# Design review: a minibinder against ATP synthase subunit delta

The target is ATP synthase subunit delta from Legionellales, and the sequence used may be one domain of it.

Target sequence: MSQYLTMARPYAKALMGQAEQAQTTREWLLVLSTLKQAVQVQAMRSILDSPHYQDHQRESILLDVVAALPDLSDSFLKTVKDFVKVLSCNQRLAILPEIFQLYQSQLEKREGVVTAQVRSARALVDKEVASVKQYLNSTLSAQAQLELSVDASLIGGIVIQVGSWVLDGSVSNRLARLSESLRG

Starting minibinder, the first parent: MPSREEIEEIARKYRKRGKERARKLLEREPDEVPPEEVKETVEELERLAREHPEYEDEELRRMARVVEVVYSQPPDPEVAEELRKGLKKIIEED

Predicted complex (target, then binder):
Amino acid sequence: MSQYLTMARPYAKALMGQAEQAQTTREWLLVLSTLKQAVQVQAMRSILDSPHYQDHQRESILLDVVAALPDLSDSFLKTVKDFVKVLSCNQRLAILPEIFQLYQSQLEKREGVVTAQVRSARALVDKEVASVKQYLNSTLSAQAQLELSVDASLIGGIVIQVGSWVLDGSVSNRLARLSESLRG
Amino acid sequence: MPSREEIEEIARKYRKRGKERARKLLEREPDEVPPEEVKETVEELERLAREHPEYEDEELRRMARVVEVVYSQPPDPEVAEELRKGLKKIIEED
């Protein structure tokens, strides 16, 4: 893992949390993508790397670009300005591409979450729960969140439902065998 | 000695000139604009922004920054689209 990715991780994590609370996750994605592209411009890279520029000059250049984006509220832009200032004061504007990369990855994972209704005749033990989750994650190319329930009227096995998709029958036996074969 | 009204008319002329220059770039896709033309456009917008006698023109400065981001390297398509929308809006506000 690059040194820049390591430094960027706490910023990306904090930003995702703030963006979810404010319901601005998509706006932040656009802003971070714009900032990533701006710091990669050769002329701007020269300014960011030069000891002859003050923090507020570097900040102003980046914020001019963000301010040109359409349809962003003033309160959101204030939050962006505060974020850029924190990075600038810590001399970390250069890691904006890595912050974007990690933020994008986190957002994609959260948007890839699906809820699966898992009904079983008896309560599943932790190993069985993990096997179902691994199977669903692989099959659906998404992060499965399991809502487990016990339905004593089931003769055996598991019924899994994701939206209109239903898997019925002996899924637990197949999942156990598949899970063991994939460990190799 | 120029009057206040004459200074403001000259400043509006500089802004109009900068907008006309930027509009020419908007007529083309970002990868169709030669790097030399991008550099010349940025330099002209920055020069025009500083021609105001009392302050740097914020609109012309912002336009120069947007042109650099969109046209000076292969852009992320979504970033380029949104920044081009913003640039077009700035140009049309007169």
């Amino acid at each position: 893992m690059s040194q820049y990715l390591t430094m960027a991780r706490p910023y990306a994590k904090a930003l995702m949390g703030q963006a979810e609370q404010a319901q601005t996750t998509r706006e932040w994605l656009l802003v971070l993508s714009t900032l990533k592209q701006a710091v990669q411009v050769q002329a701007m890279r020269s300014i960011l790397d030069s000891p002859h520029y003050q923090d507020h000059q570097r900040e102003s250049i980046l914020l001019d670009v963000v301010a040109a984006l359409p349809d962003l509220s003033d309160s959101f832009l204030k939050t962006v300005k505060d974020f850029v200032k924190v990075l600038s004061c810590n001399q970390r504007l250069a890691i904006l591409p890595e912050i974007f990369q990690l933020y994008q990855s986190q957002l994609e994972k959260r948007e890839g979450v699906v809820t699966a209704q898992v009904r079983s005749a008896r309560a599943l033990v932790d190993k069985e729960v993990a096997s179902v989750k691994q199977y669903l994650n692989s099959t659906l190319s998404a992060q499965a969140q399991l809502e487990l329930s016990v339905d004593a009227s089931l003769i055996g096995g598991i019924v899994i439902q994701v939206g209109s998709w239903v898997l019925d029958g002996s899924v637990s036996n197949r999942l156990a065998r598949l899970s063991e074969s994939l460990r190799g | 000695m120029p009057s206040r009204e004459e200074i403001e008319e000259i400043a509006r002329k500089y802004r109009k000139r900068g907008k006309e220059r930027a509009r020419k770039l908007l007529e083309r896709e970002p990868d169709e604009v030669p790097p030399e033309e991008v550099k010349e456009t940025v330099e002209e917008l920055e020069r025009l922004a500083r021609e105001h006698p009392e302050y740097e023109d914020e609109e012309l400065r912002r336009m120069a920054r947007v042109v650099e981001v969109v046209y000076s390297q292969p852009p992320d398509p979504e970033v380029a689209e949104e920044l081009r929308k913003g640039l077009k809006k700035i140009i049309e506000e007169d």

No binding was measured for anything described here; every structure and every effect is a computed prediction.

1. The first variant combined R62V + V69M, two swaps on the binder's helix 3. In the parent, R62 lay against A68 of the target. V69 packed against Q37, A38 and V65, and its backbone hydrogen-bonded to Q37. Binding was predicted to be far weaker than the parent's, so the parent stayed. The model gave no trustworthy placement for either new side chain. One possible reason is size: methionine is longer than valine and may not suit the space V69 filled. R62V also removed a positive charge, and the pair cannot be separated.

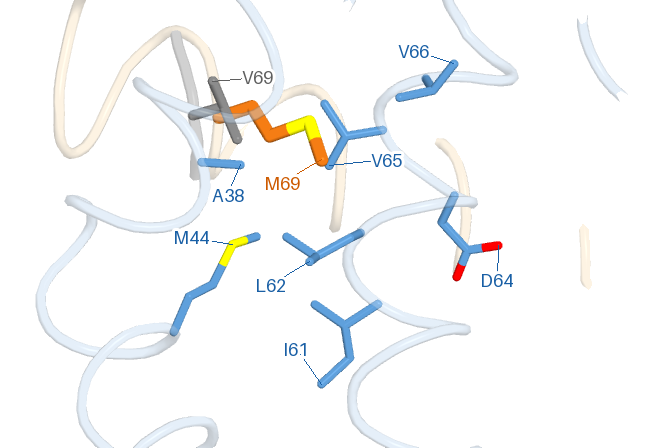
V69M laid onto the parent's pose, with the old side chain in gray, the new one in orange and target residues A38, M44, I61, L62, D64, V65 and V66 in blue. Throughout, dashed lines are the polar contacts of just the one model drawn; some don't hold up in repeat predictions, and the text doesn't count them.

2. This variant carried R61H + V79S. R61, on helix 3, formed a salt bridge with the target's D64, while V79, on helix 4, packed against S33, T34 and Q37. The predicted effect on affinity was strongly detrimental, and the parent was kept. Neither replacement had a dependable modelled position. Histidine is usually mostly uncharged near neutral pH, so it probably answers D64 less well than arginine, and serine offers less nonpolar surface than valine. Either loss could have contributed.

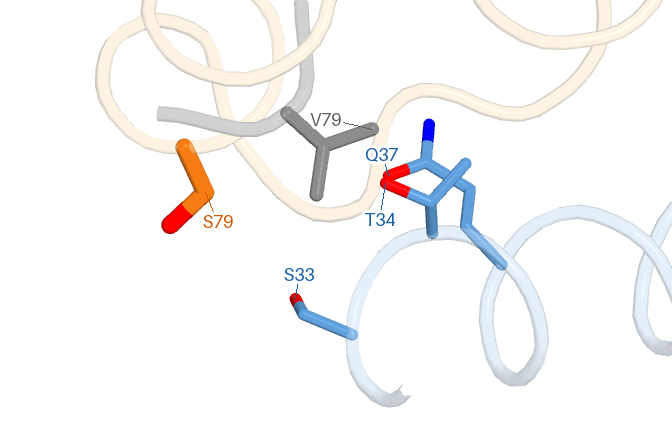
V79S laid onto the parent's pose, with target residues S33, T34 and Q37.

3. Next came R65W + E68D, both on helix 3. R65 packed against M44 of the target, and E68 sat only at the margin of V41, A43 and M44. The modelled interface was likely much worse than the parent's, which therefore stayed in place. Yet the new contacts looked fuller: W65 reached A43, M44, I47 and I61, D68 packed against V41, and the binder's L83 gained A68. These contacts do not explain the drop. Extra touching surface, on its own, did not bring a better prediction.

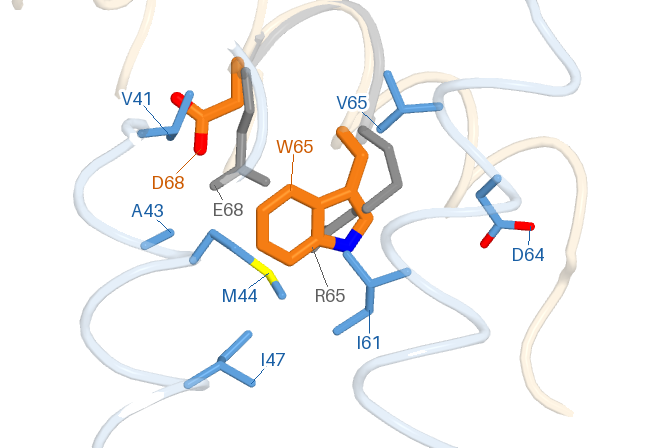
R65W + E68D, with target residues V41, A43, M44, I47, I61, D64 and V65.

4. The swaps here were P75K + L83F. P75, in the loop before helix 4, came only loosely near Q37 of the target. L83, on helix 4, packed against T34, V65 and L69. Binding was predicted to be far weaker than the parent's, and neither swap was carried forward. The new side chains could not be placed with confidence, so there are no new contacts to interpret. Phenylalanine is nonpolar like leucine but larger, flat and aromatic, which may make it a poor substitute in that spot. P75K could also have played a part.

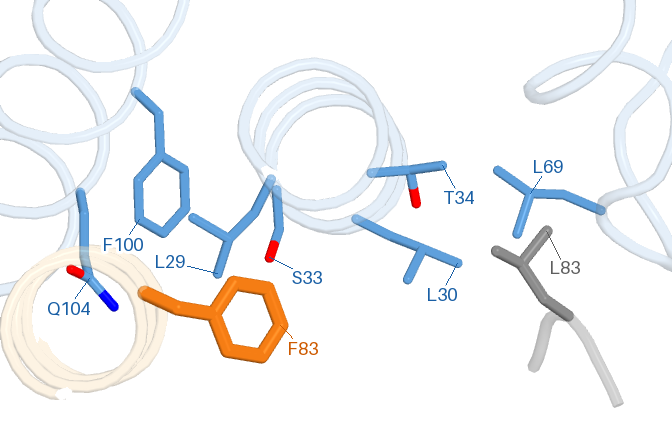
L83F laid onto the parent's pose, with target residues L29, L30, S33, T34, L69, F100 and Q104.

5. R61W + L83H changed one residue on each of the two main contact helices. R61 held its salt bridge to the target's D64, and L83 packed against T34, V65 and L69. The effect on affinity was predicted to be severely detrimental, leaving the parent unchanged. Again, the model offered no firm position for either residue. Tryptophan has no charge to pair with D64, and histidine is more polar than the leucine it replaced among largely nonpolar neighbors. Both are plausible causes, but the variant does not divide the blame.

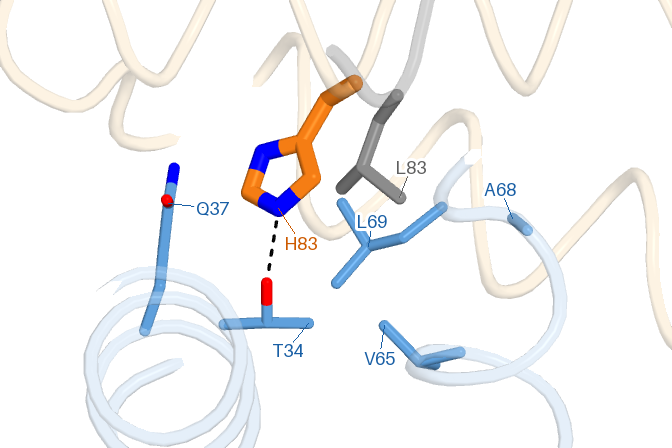
L83H, with target residues T34, Q37, V65, A68 and L69.

6. This variant joined L83F + K85Q, both on helix 4. L83 packed against the target's T34, V65 and L69, and K85 lay against P70. The interface was modelled as likely much worse than the parent's, and the parent was retained. Neither F83 nor Q85 had a reliable pose. L83F had now appeared with two different partners and a large predicted loss each time, which is consistent with an aromatic ring being too bulky there. Still, K85Q shortened a side chain and removed its charge, so its share is unknown.

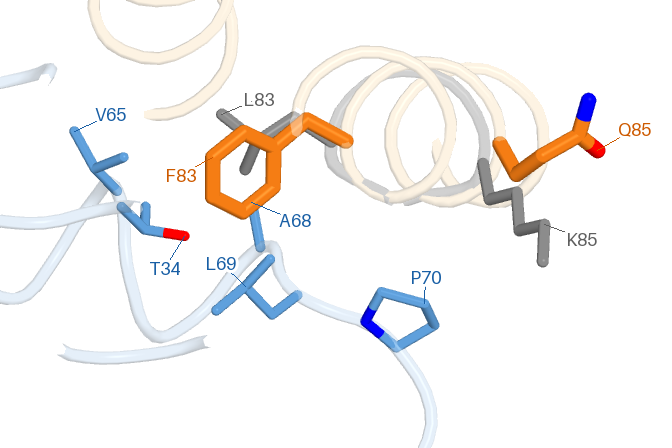
L83F + K85Q laid onto the parent's pose, with target residues T34, V65, A68, L69 and P70.

7. The swaps were D31E + E68A. D31, in a loop, had no lasting contact with the target, and E68, on helix 3, lay at the edge of V41, A43 and M44. Binding was predicted to be stronger than the parent's, so both swaps were carried forward. A68 stayed only near V41, but R65 now hydrogen-bonded to S60, packed against I61 and formed a salt bridge with D64. The backbone hydrogen bonds from V69 and D76 to Q37 disappeared. Removing a negative charge beside a mostly nonpolar patch may have helped, though D31E came along with it.

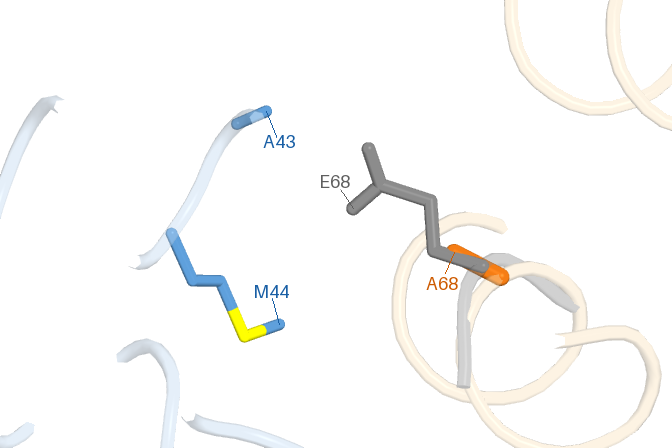
E68A, with target residues A43 and M44.

8. On the new parent, V79W + E82D altered two helix 4 positions. V79 packed against S33, T34 and Q37 of the target, and E82 packed against L30. The predicted effect on affinity was heavily detrimental, and the parent held. No confident arrangement emerged for either replacement. Tryptophan is far larger than valine and may have crowded this part of the interface. Aspartate keeps the charge of glutamate on a shorter side chain, so lost reach toward L30 is another possibility.

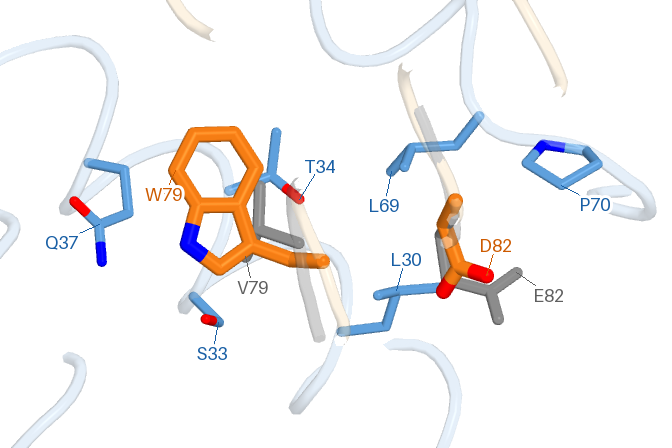
V79W + E82D, with target residues L30, S33, T34, Q37, L69 and P70.

9. V79L + L83Y returned to the same face of helix 4. V79 still packed against S33, T34 and Q37, while L83 now covered T34, V65, A68 and L69 of the target. The modelled interface was likely much worse than the parent's, and the swaps were dropped. The model could not settle either side chain. Tyrosine brings both extra bulk and a polar hydroxyl to a place where leucine met mainly nonpolar neighbors, a likely mismatch. The effect of the smaller change, V79L, is hidden by its partner.

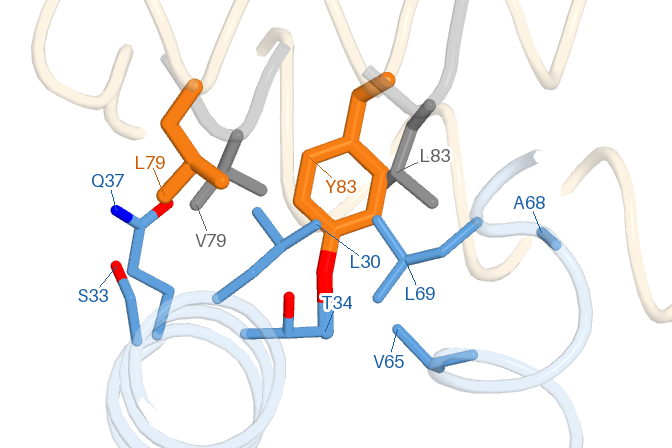
L83Y + V79L, with target residues L30, S33, T34, Q37, V65, A68 and L69.

10. The next variant had R12K on helix 1 and E59K on helix 3. Neither original residue kept a steady contact with the target. Binding was predicted to be stronger than the parent's, and both swaps joined the parent. K12 and K59 made no steady contact either; the one gain was at E82, which now packed against P70 as well as L30. R12K preserved a positive charge, whereas E59K reversed a negative one. The contacts do not show how these distant changes led to the result, or which of them mattered.

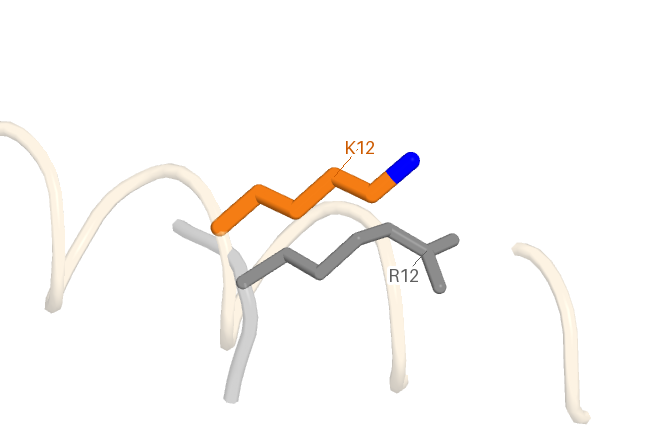
R12K, with no target residue close enough to be drawn.

11. P2K + I90L changed a residue in the binder's leading loop and one on helix 4. Neither P2 nor I90 had a steady contact with the target. The effect on affinity was predicted to be about nil, so the parent was left as it was. The replacements also stayed clear of the target. I90L exchanged one nonpolar side chain for another of equal size, and P2K put a charge far from the contact surface, so a flat result is unsurprising.

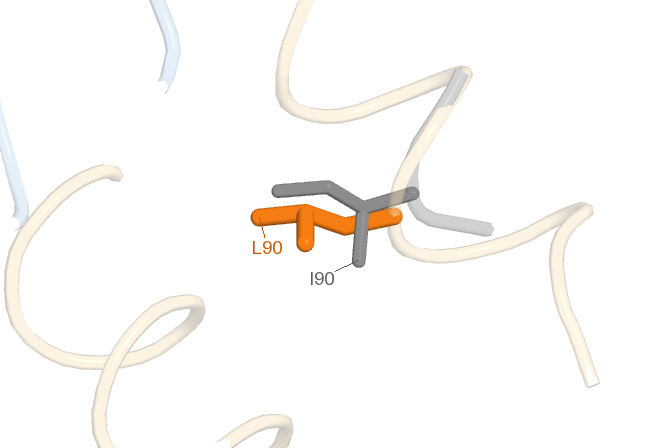
I90L, with no target residue close enough to be drawn.

12. P2K came back, this time with P77E at the beginning of helix 4. Neither proline touched the target steadily in the parent. The modelled interface was likely about equal to the parent's, and the swaps were not adopted. K2 and E77 made no steady contacts. The two new charges are opposite in sign and both lie away from the target, which fits the lack of a visible effect.

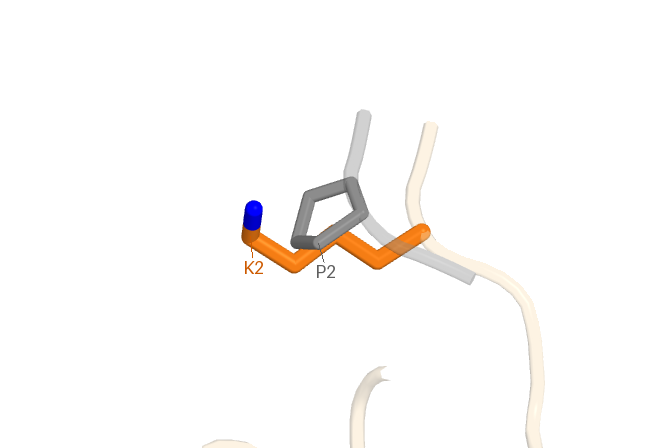
P2K, with no target residue close enough to be drawn.

13. E51K + E58K reversed two charges, one on helix 2 and one on helix 3. Neither glutamate had a steady contact with the target. Binding was predicted to be about as strong as the parent's, which remained in place. Both lysines also stayed out of contact. E58 is next in sequence to position 59, where a similar reversal had been carried forward, so adding positive charge in this region did not by itself promise a gain.

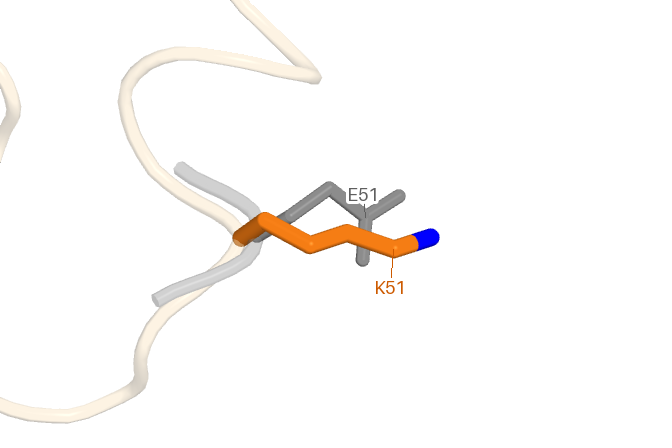
E51K, with no target residue close enough to be drawn.

14. This variant paired P74S with V79L. P74, in the loop between helices 3 and 4, made a backbone hydrogen bond to the target's Q37, and V79 packed against S33, T34 and Q37. The predicted effect on affinity was strongly detrimental, and the parent stayed. L79 kept all three of V79's contacts, but S74 was left only near Q37. S72 lost its hydrogen bond to Q37, and D76 lost both its salt bridge with K36 and its packing on Q37. New packing by Q73 on V41 and P75 on Q37 did not make up for this. The lost polar and charged contacts are a plausible reason, although neither swap was tested alone.

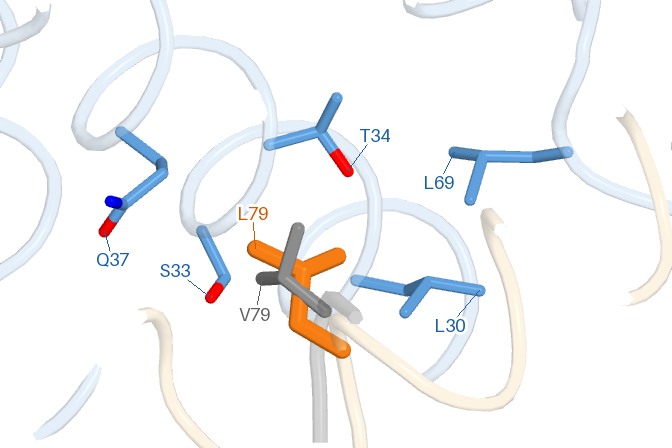
V79L, with target residues L30, S33, T34, Q37 and L69.

15. R62D + E82K reversed a charge on each contact helix. R62 packed against the target's D64, and E82 packed against L30 and P70. The modelled interface was likely much worse than the parent's, so neither swap was kept. Neither new residue had a believable pose. An aspartate at 62 would put negative charge near D64, where repulsion is a reasonable suspicion. E82K may have contributed too.

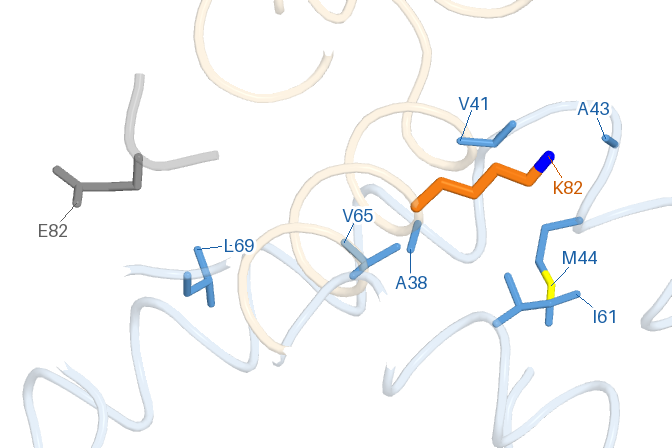
E82K laid onto the parent's pose, with target residues A38, V41, A43, M44, I61, V65 and L69.

The best design overall is the parent that came out of the tenth variant. It carries R12K, D31E, E59K and E68A, and it was predicted to bind far better than the starting design.

Final design: MPSREEIEEIAKKYRKRGKERARKLLEREPEEVPPEEVKETVEELERLAREHPEYEDEKLRRMARVVAVVYSQPPDPEVAEELRKGLKKIIEED

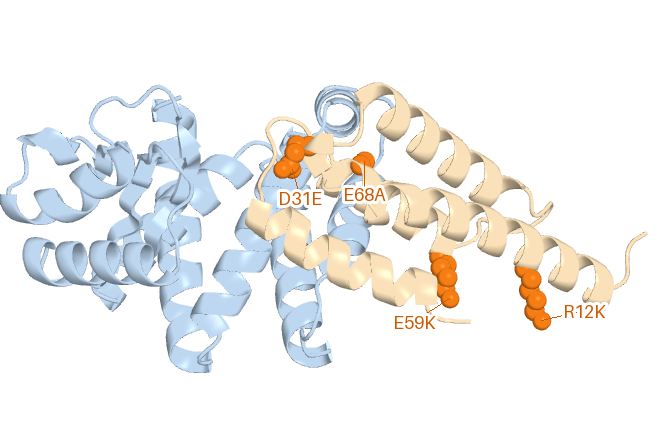
The whole final complex, with the target in pale blue, the binder in pale orange and the side chains that differ from the start as orange spheres.

What this target wants from a binder, as far as the predictions show, is a nonpolar core with positive charge beside it. L83 is the central position, meeting T34, V65, A68 and L69. The predictions favor leucine there: phenylalanine, histidine and tyrosine all came with large losses, always alongside another swap. V79, against S33, T34 and Q37, appears to need a compact nonpolar side chain. Serine, tryptophan and leucine all appeared in failing pairs, though leucine kept the contacts. V69, facing Q37, A38 and V65, is best left as valine on the evidence of one paired test.

Near D64, the predictions favor arginine at 61, 62 and 65. Avoid giving up that charge, and especially avoid placing a negative one at 62. At 68, beside V41, a small neutral alanine looks preferable to glutamate, with the caveat that it arrived with D31E. E82 and K85, which cover L30 and P70, are safest unchanged. The loop from S72 to D76 deserves the same care, because its polar contacts with Q37 and K36 vanished in a variant with a large predicted loss. Away from the interface, most swaps were predicted to be neutral. R12K + E59K was the exception, and its benefit remains unexplained.